The starting design was an antibody Fv set against a DksA/TraR C4-type zinc finger domain-containing protein from Burkholderiales. All structures and binding effects described here were computed, and none has been tested by experiment.

Target sequence: MRSLLRHRLDDLERRLLDMSQTIDVLLRESAGDSASGWTARDSVPRSRTVETALSEVRTALARFEDGSYGLCGTCGAPIEPERLASRPQVLRCRFCEQQG

Starting design: VH: QVQLQQSGAELVRPGTSVKVSCKASGYTFTKYPMQWIKQRPGQGLEWIGVILTDNGGTDYNANFKGKATLTADKSSSIVYMQLSSLTSDDSAVYFCARPLNRPSIIFVYWGQGTTLTVSS VL: DVVMTQTPLSLPVSLGDQASISCSSSQSLLYLGTMNFLHWYLQKPGQSPKLLIYKASNRFSGVPDRFSGSGSGTYFTLKISRVEAEDLGVYFCSQTLTLHVTFGGGTKLEIK

Binder residues carry H: or L: for the heavy or light chain and are numbered sequentially along each chain; residues without a prefix belong to the target.

From the heavy chain, H:Pro33 rested on Cys75, while H:Leu52 and H:Asp59 met Phe95. CDR-H3 lay along the target loop from Ser68 to Ala77, with H:Arg102 hydrogen-bonded to the Gly73 backbone. From the light chain, L:Tyr31 hydrogen-bonded to the backbone of Gly70 and Ile79, its CDR-L1 neighbors reached Arg2, Tyr69 and Leu84, and CDR-L3 covered Cys75, Ala77, Pro78 and Phe95. This design served as the first lead.

## Candidate 1: L:Leu99

Glutamate was put in place of L:Leu99, which lay against Cys75, Ala77 and Phe95. The substitution seemed strongly unfavorable to predicted binding and was dropped. The binder could no longer be placed reliably on the target, plausibly because burying a carboxylate against this nonpolar patch was costly.

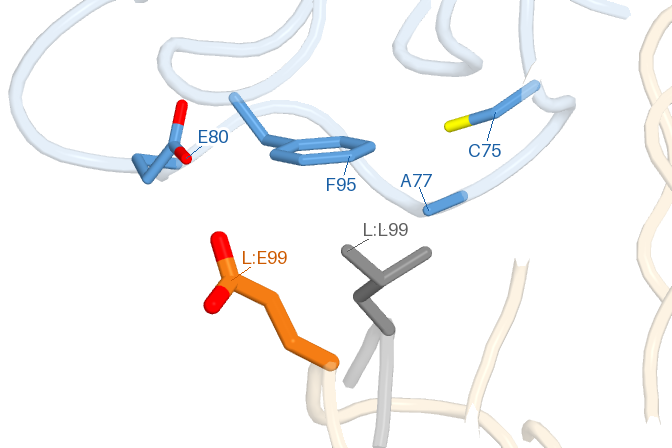
Glutamate (orange) in place of L:Leu99 (gray), with target residues Cys75, Ala77, Glu80 and Phe95 in blue. These views use one predicted model apiece and draw its polar contacts as dashes; the text goes by what most predictions agree on, which may be fewer bonds.

## Candidate 2: H:Gly57

Lysine went in place of H:Gly57, a CDR-H2 residue that only grazed Phe95 and Gln99. The predicted effect on binding was negligible, so glycine stayed. The lysine hydrogen-bonded to Gln98 and the Phe95 backbone and lay against Phe95 and Gly100. H:Val50 also reached Phe95, while H:Leu52 lost Gln99. Exposed hydrogen bonds compete with water, which may explain the lack of gain.

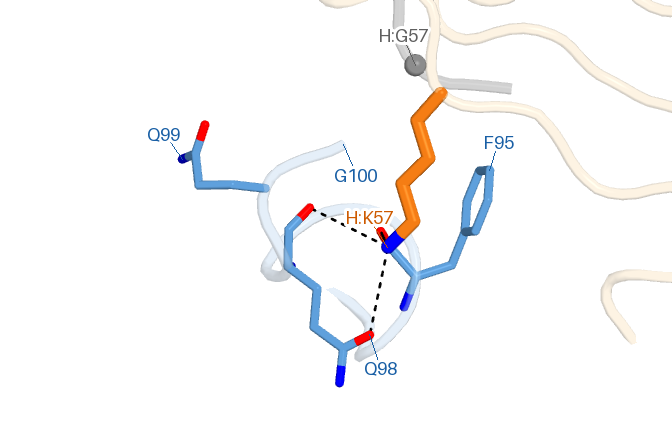
Lysine in place of H:Gly57, with Phe95, Gln98, Gln99 and Gly100.

## Candidate 3: L:Leu99

Isoleucine was tried in place of L:Leu99, the leucine on Cys75, Ala77 and Phe95. This variant's computed binding was on par with that of the current lead, which was retained. Isoleucine held Cys75 and Ala77 but not Phe95, and L:Leu97 slipped off Pro78. Hydrophobic character apparently mattered more here than exact shape.

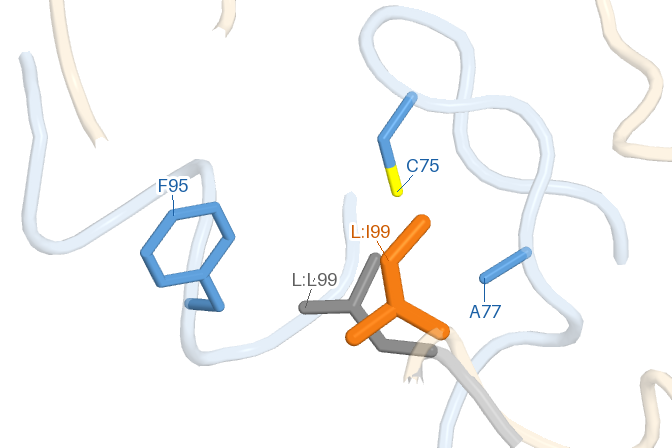
Isoleucine in place of L:Leu99, with Cys75, Ala77 and Phe95.

## Candidate 4: H:Ile105

Phenylalanine went in place of H:Ile105, which sat against Gly76 and Ala77 from CDR-H3. Relative to the current lead, this made a far poorer predicted binder, and it was discarded. No dependable pose emerged. A rigid ring may have been hard to fit between the target loop and the existing binder side chains.

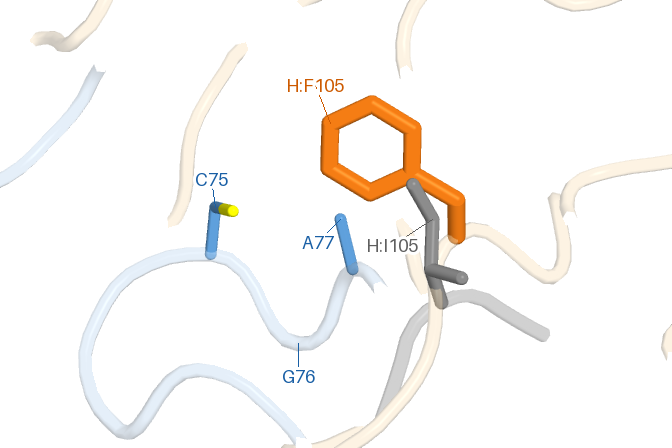
Phenylalanine in place of H:Ile105, with Cys75, Gly76 and Ala77.

## Candidate 5: H:Asn55, H:Thr58 and L:Leu97

This candidate had glycine in place of H:Asn55, phenylalanine in place of H:Thr58 and glutamine in place of L:Leu97. The asparagine had brushed Gln99, the threonine had brushed Phe95 and Gln99, and the leucine had rested on Pro78. Once these substitutions were made, the predicted interaction was severely undermined, and none was kept. Without a trustworthy pose, the loss could not be traced to any one of them.

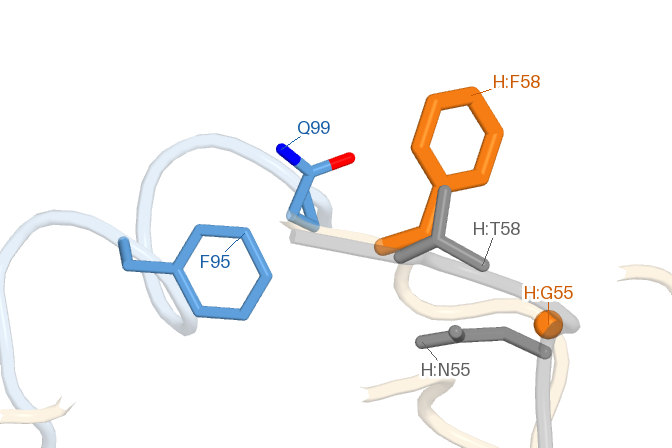
Phenylalanine in place of H:Thr58 and glycine in place of H:Asn55, with Phe95 and Gln99.

## Candidate 6: H:Leu52

Phenylalanine was put in place of H:Leu52, the CDR-H2 residue nestled among Thr74, Phe95, Cys96 and Gln99. In the current lead, it appeared highly unfavorable to modeled binding, so leucine remained. The complex had no convincing arrangement, perhaps because a niche that suited leucine could not take a larger, flat ring.

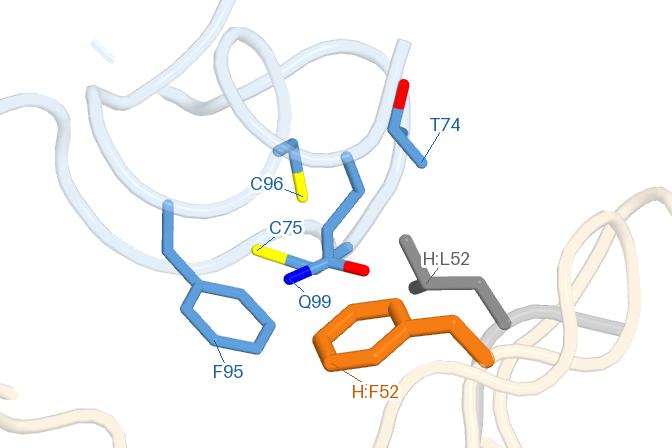
Phenylalanine in place of H:Leu52, with Thr74, Phe95, Cys96 and Gln99.

## Candidate 7: H:Asn55, H:Thr58 and L:Thr96

Histidine went in place of H:Asn55, valine in place of H:Thr58 and serine in place of L:Thr96. The originals made only glancing contacts, the heavy-chain pair around Gln99 and L:Thr96 at Pro78. The predicted effect was unfavorable, and the set was dropped. Histidine found no steady partner, valine and serine stayed peripheral, and L:Leu97 lost Pro78. That loss had been tolerated in candidate 3, so the contacts explained little.

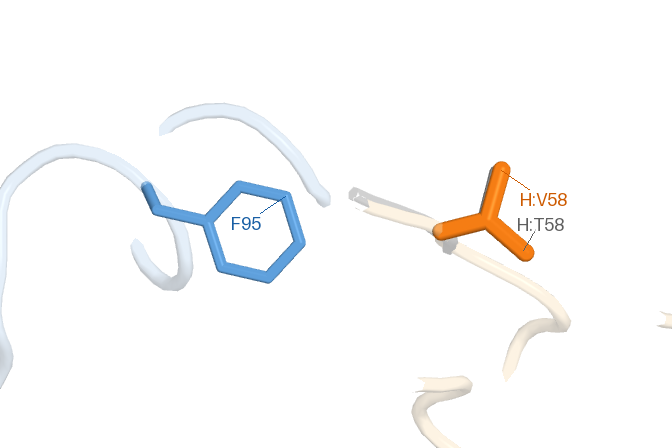
Valine in place of H:Thr58, with Phe95.

## Candidate 8: L:Thr34

Serine was tried in place of L:Thr34, which leaned on Arg2 from CDR-L1. This variant's expected binding roughly matched that of the current lead, which stayed unchanged. Serine only skimmed Arg2, and L:Leu97 again left Pro78. The packing supplied by threonine's methyl group therefore seemed to contribute little.

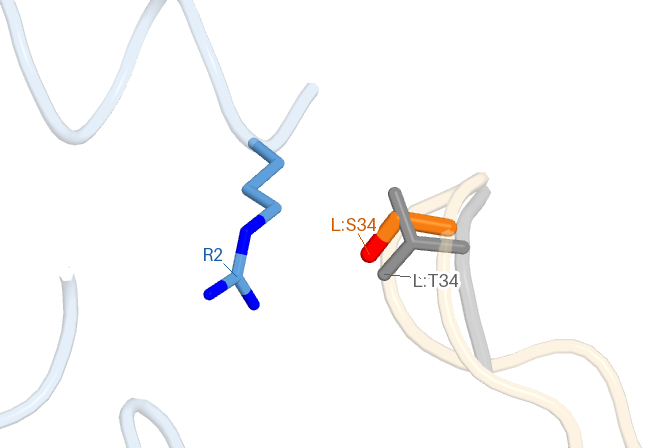
Serine in place of L:Thr34, with Arg2.

## Candidate 9: L:Leu32

Phenylalanine went in place of L:Leu32, the CDR-L1 residue touching Tyr69 and Leu84. Compared with the current lead, the result was predicted to be a much poorer binder and was set aside. No reliable pose was found. Since both side chains are hydrophobic, size or shape was the likelier problem.

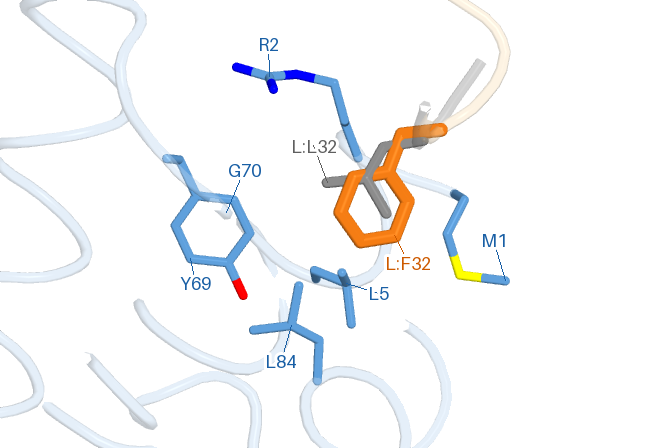
Phenylalanine in place of L:Leu32, with Arg2, Leu5, Tyr69 and Leu84.

## Candidate 10: L:Thr34

Aspartate was put in place of L:Thr34, the threonine resting on Arg2. With this substitution, the predicted interaction was strengthened, and the candidate became the current lead. Aspartate kept the packing and added a salt bridge to Arg2, while L:Leu32 gained Arg2 and Leu5. Charge pairing, which neither threonine nor serine could offer, probably settled CDR-L1 against this target helix.

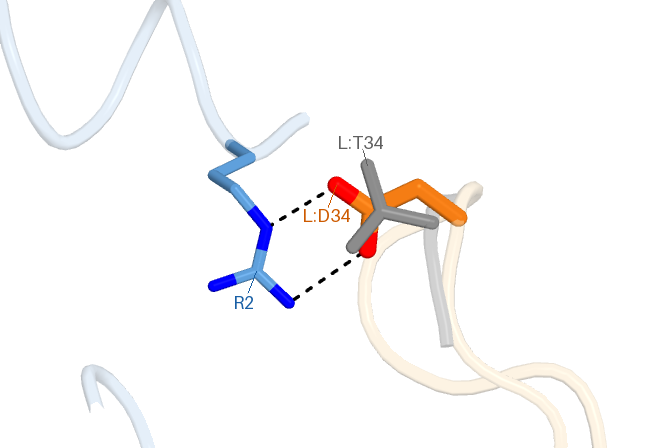
Aspartate in place of L:Thr34, with Arg2.

## Candidate 11: H:Leu52, H:Pro103 and L:Tyr31

Threonine went in place of H:Leu52, leucine in place of H:Pro103 and phenylalanine in place of L:Tyr31. H:Leu52 had filled the niche by Phe95, the proline had touched Ser68 and Leu71, and the tyrosine had bonded to the Gly70 and Ile79 backbone. Together they seemed unfavorable to computed binding and were not kept.

Threonine made no stable contact, and the new leucine touched Gly73 instead. Phenylalanine retained the ring's packing and added Leu84 but, lacking a hydroxyl, lost the hydrogen bonds. Any of these changes could have contributed.

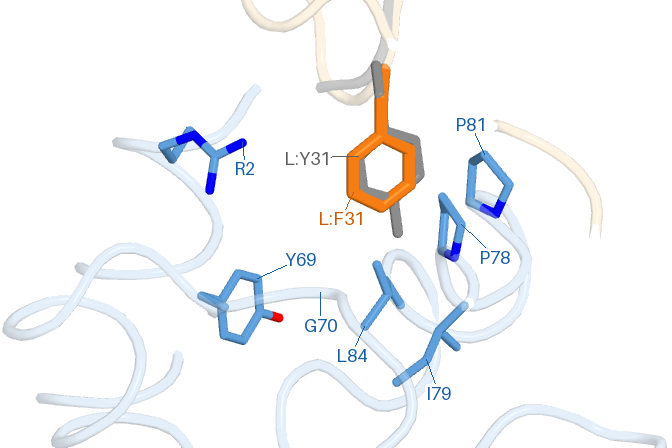
Phenylalanine in place of L:Tyr31, with Gly70, Pro78, Ile79, Pro81 and Leu84.

## Candidate 12: H:Ile105

Tyrosine was tried in place of H:Ile105, which lay on Gly76 and Ala77. The modeled effect on binding was unfavorable, and the current lead stood. The ring rested on Cys75 and Gly76, while H:Leu52 lost Thr74, L:Leu32 lost Leu5 and L:Leu99 lost Ala77. In these surroundings, the added bulk seemed to disturb packing across the interface.

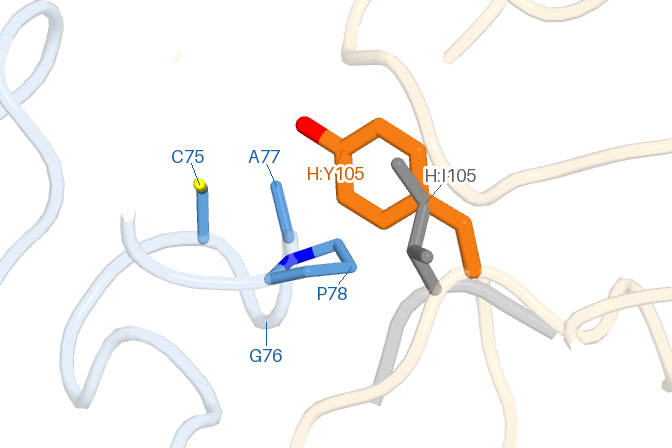
Tyrosine in place of H:Ile105, with Cys75, Gly76, Ala77 and Pro78.

## Candidate 13: H:Ser104

Proline went in place of H:Ser104, a CDR-H3 residue in faint contact with Leu71, Cys75 and Gly76. This variant was predicted to bind about as well as the current lead and was not adopted. Proline settled against Leu71, suggesting that the loop tolerated its constraint but gained little from the contact.

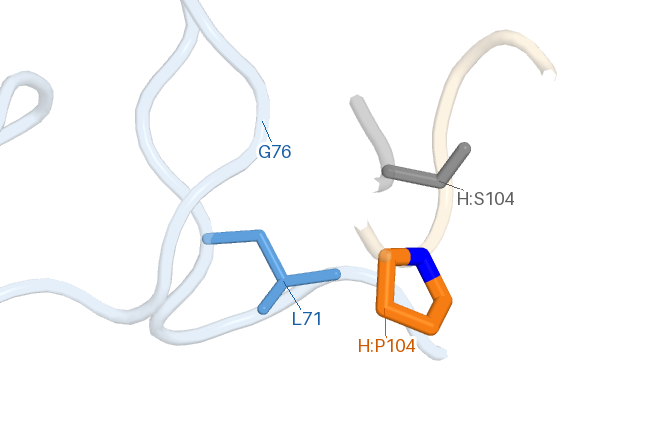
Proline in place of H:Ser104, with Leu71 and Gly76.

## Candidate 14: H:Pro33

Methionine was put in place of H:Pro33, which met Cys75 from CDR-H1. Relative to the current lead, it made an essentially equivalent predicted binder, so proline stayed. Methionine still touched Cys75, although H:Leu52 lost Thr74 and Cys96 and H:Pro103 lost Ser68. Either nonpolar side chain apparently served here.

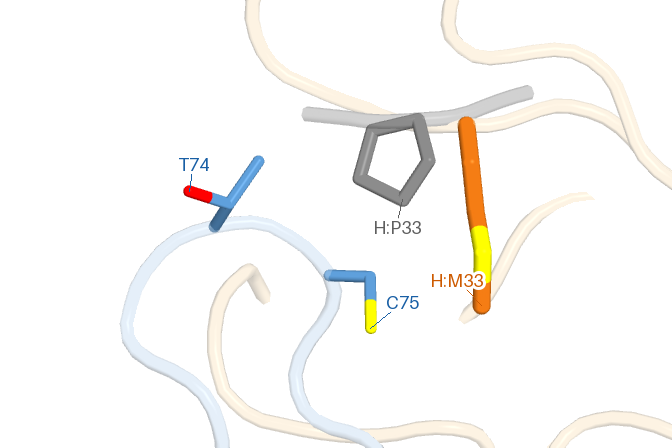
Methionine in place of H:Pro33, with Thr74 and Cys75.

## Candidate 15: H:Pro103

Arginine went in place of H:Pro103, the CDR-H3 residue on Ser68 and Leu71. Once it was introduced, the computed interaction was strengthened, and this design, still carrying L:Asp34, became the current lead. Arginine kept both contacts and also lay against Arg63, despite their like charges. Extra packing or a freer backbone may have outweighed the repulsion, but the contacts did not fully explain the gain.

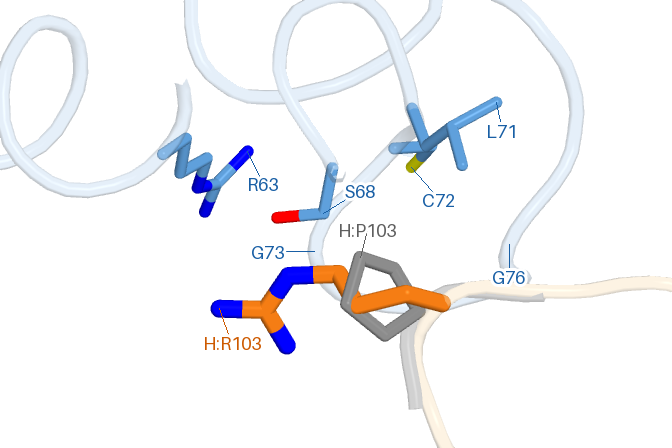
Arginine in place of H:Pro103, with Arg63, Ser68 and Leu71.

## Candidate 16: L:Tyr31, L:Asp34 and L:Thr98

This candidate had phenylalanine in place of L:Tyr31, tyrosine in place of L:Asp34 and leucine in place of L:Thr98. L:Tyr31 had bonded to the target backbone and L:Asp34 had paired with Arg2, whereas L:Thr98 had no steady partner. The combination appeared unfavorable to predicted binding and was dropped.

The hydrogen bonds to Gly70 and Ile79 vanished, as did the salt bridge, though the new tyrosine still touched Arg2. L:Leu98 stayed uninvolved. Among other shifts, H:Arg102 gained a backbone hydrogen bond to Gly76, but the polar losses probably weighed more.

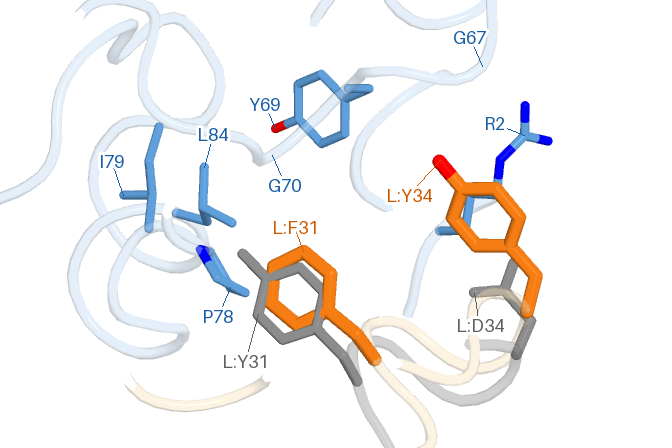
Phenylalanine in place of L:Tyr31 and tyrosine in place of L:Asp34, with Arg2, Gly70, Pro78 and Ile79.

## Candidate 17: H:Ile105, L:Phe37 and L:Thr98

Tyrosine went in place of H:Ile105, methionine in place of L:Phe37 and glutamine in place of L:Thr98. The isoleucine had touched Ala77, the CDR-L1 phenylalanine had covered Leu71 and Pro78, and the threonine had no lasting contact. The predicted effect was favorable, and all three entered the current lead.

Tyrosine lay on Gly76 and Ala77, methionine kept only Pro78, and glutamine found no steady partner. H:Val50 gained Phe95, while H:Arg103 lost Leu71 and L:Leu99 lost Cys75 and Ala77. Tyrosine alone had hurt an earlier lead, so the flexible methionine may have made room for it, although L:Gln98 or the previously added H:Arg103 could also have mattered.

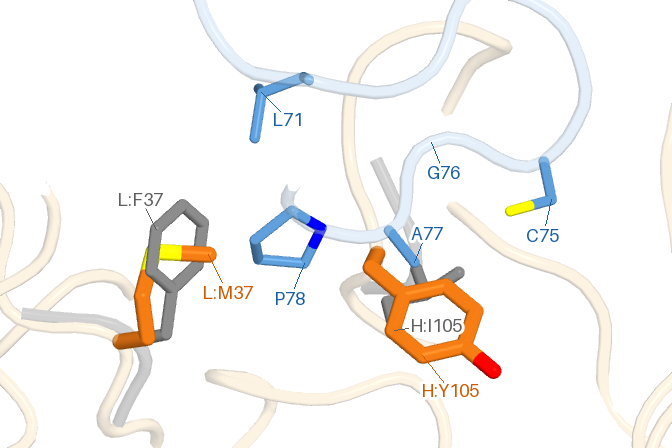
Tyrosine in place of H:Ile105 and methionine in place of L:Phe37, with Leu71, Gly76, Ala77 and Pro78.

## Candidate 18: H:Arg103, L:Asp34 and L:Thr96

Proline went in place of H:Arg103, glycine in place of L:Asp34 and asparagine in place of L:Thr96. By now the arginine, still near Arg63, formed a salt bridge with Asp66 and a hydrogen bond to Ser68. The aspartate paired with Arg2, and the threonine grazed Pro78. This variant's predicted binding was far weaker than that of the current lead, which was retained.

All three new residues merely brushed the target, although H:Tyr105 gained Cys75. Losing the salt bridges was the likely cause, but the individual effects could not be separated.

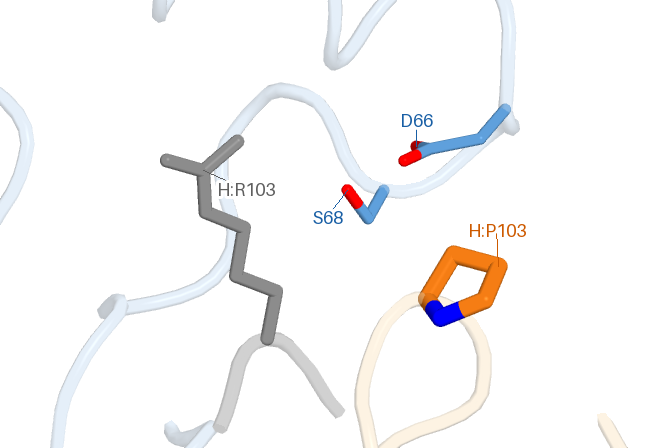
Proline in place of H:Arg103, with Asp66 and Ser68, the previous binder overlaid on the new pose.

## What the predictions favored

Candidate 17 was the best design overall, carrying H:Arg103, H:Tyr105, L:Asp34, L:Met37 and L:Gln98. Its predicted binding was far better than that of the starting design, with moderate confidence in the modeled interface.

Final design: VH: QVQLQQSGAELVRPGTSVKVSCKASGYTFTKYPMQWIKQRPGQGLEWIGVILTDNGGTDYNANFKGKATLTADKSSSIVYMQLSSLTSDDSAVYFCARPLNRRSYIFVYWGQGTTLTVSS VL: DVVMTQTPLSLPVSLGDQASISCSSSQSLLYLGDMNMLHWYLQKPGQSPKLLIYKASNRFSGVPDRFSGSGSGTYFTLKISRVEAEDLGVYFCSQTLQLHVTFGGGTKLEIK

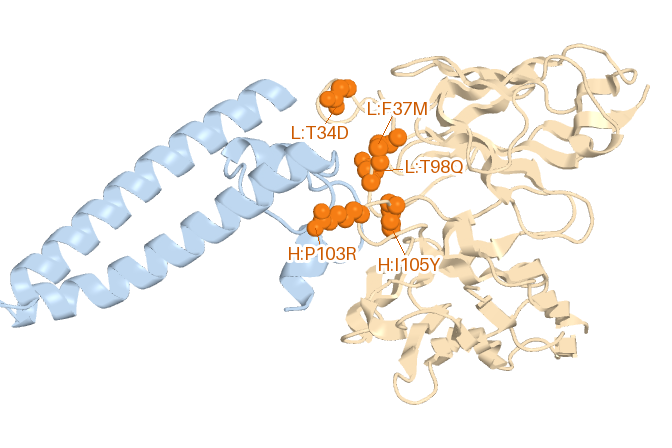
The final complex, with the target pale blue, the binder pale orange and side chains that differ from the start as orange spheres.

The predictions favored a binder that covered the target loop from Ser68 to Ile79 and engaged the helices beside it. L:Tyr31 and H:Arg102 hydrogen-bonded to the loop backbone. Both candidates lacking the L:Tyr31 hydroxyl fared worse, though it was never removed alone. Aliphatic side chains suited the nonpolar patches: H:Leu52 by Phe95 and Cys96, L:Leu32 by Tyr69 and Leu84, and leucine or isoleucine at L:99.

Charge was favored at L:Asp34, opposite Arg2, and at H:Arg103, which eventually reached Asp66. Tyrosine at H:105 was favored only alongside L:Met37 and L:Gln98 in a lead carrying H:Arg103, so the evidence supported keeping them together.

The predictions argued against glutamate at L:99, phenylalanine at H:52 or L:32, an aromatic ring introduced alone at H:105, and combinations that gave up the salt bridges. Extra contacts from H:57 or H:104 brought no expected gain.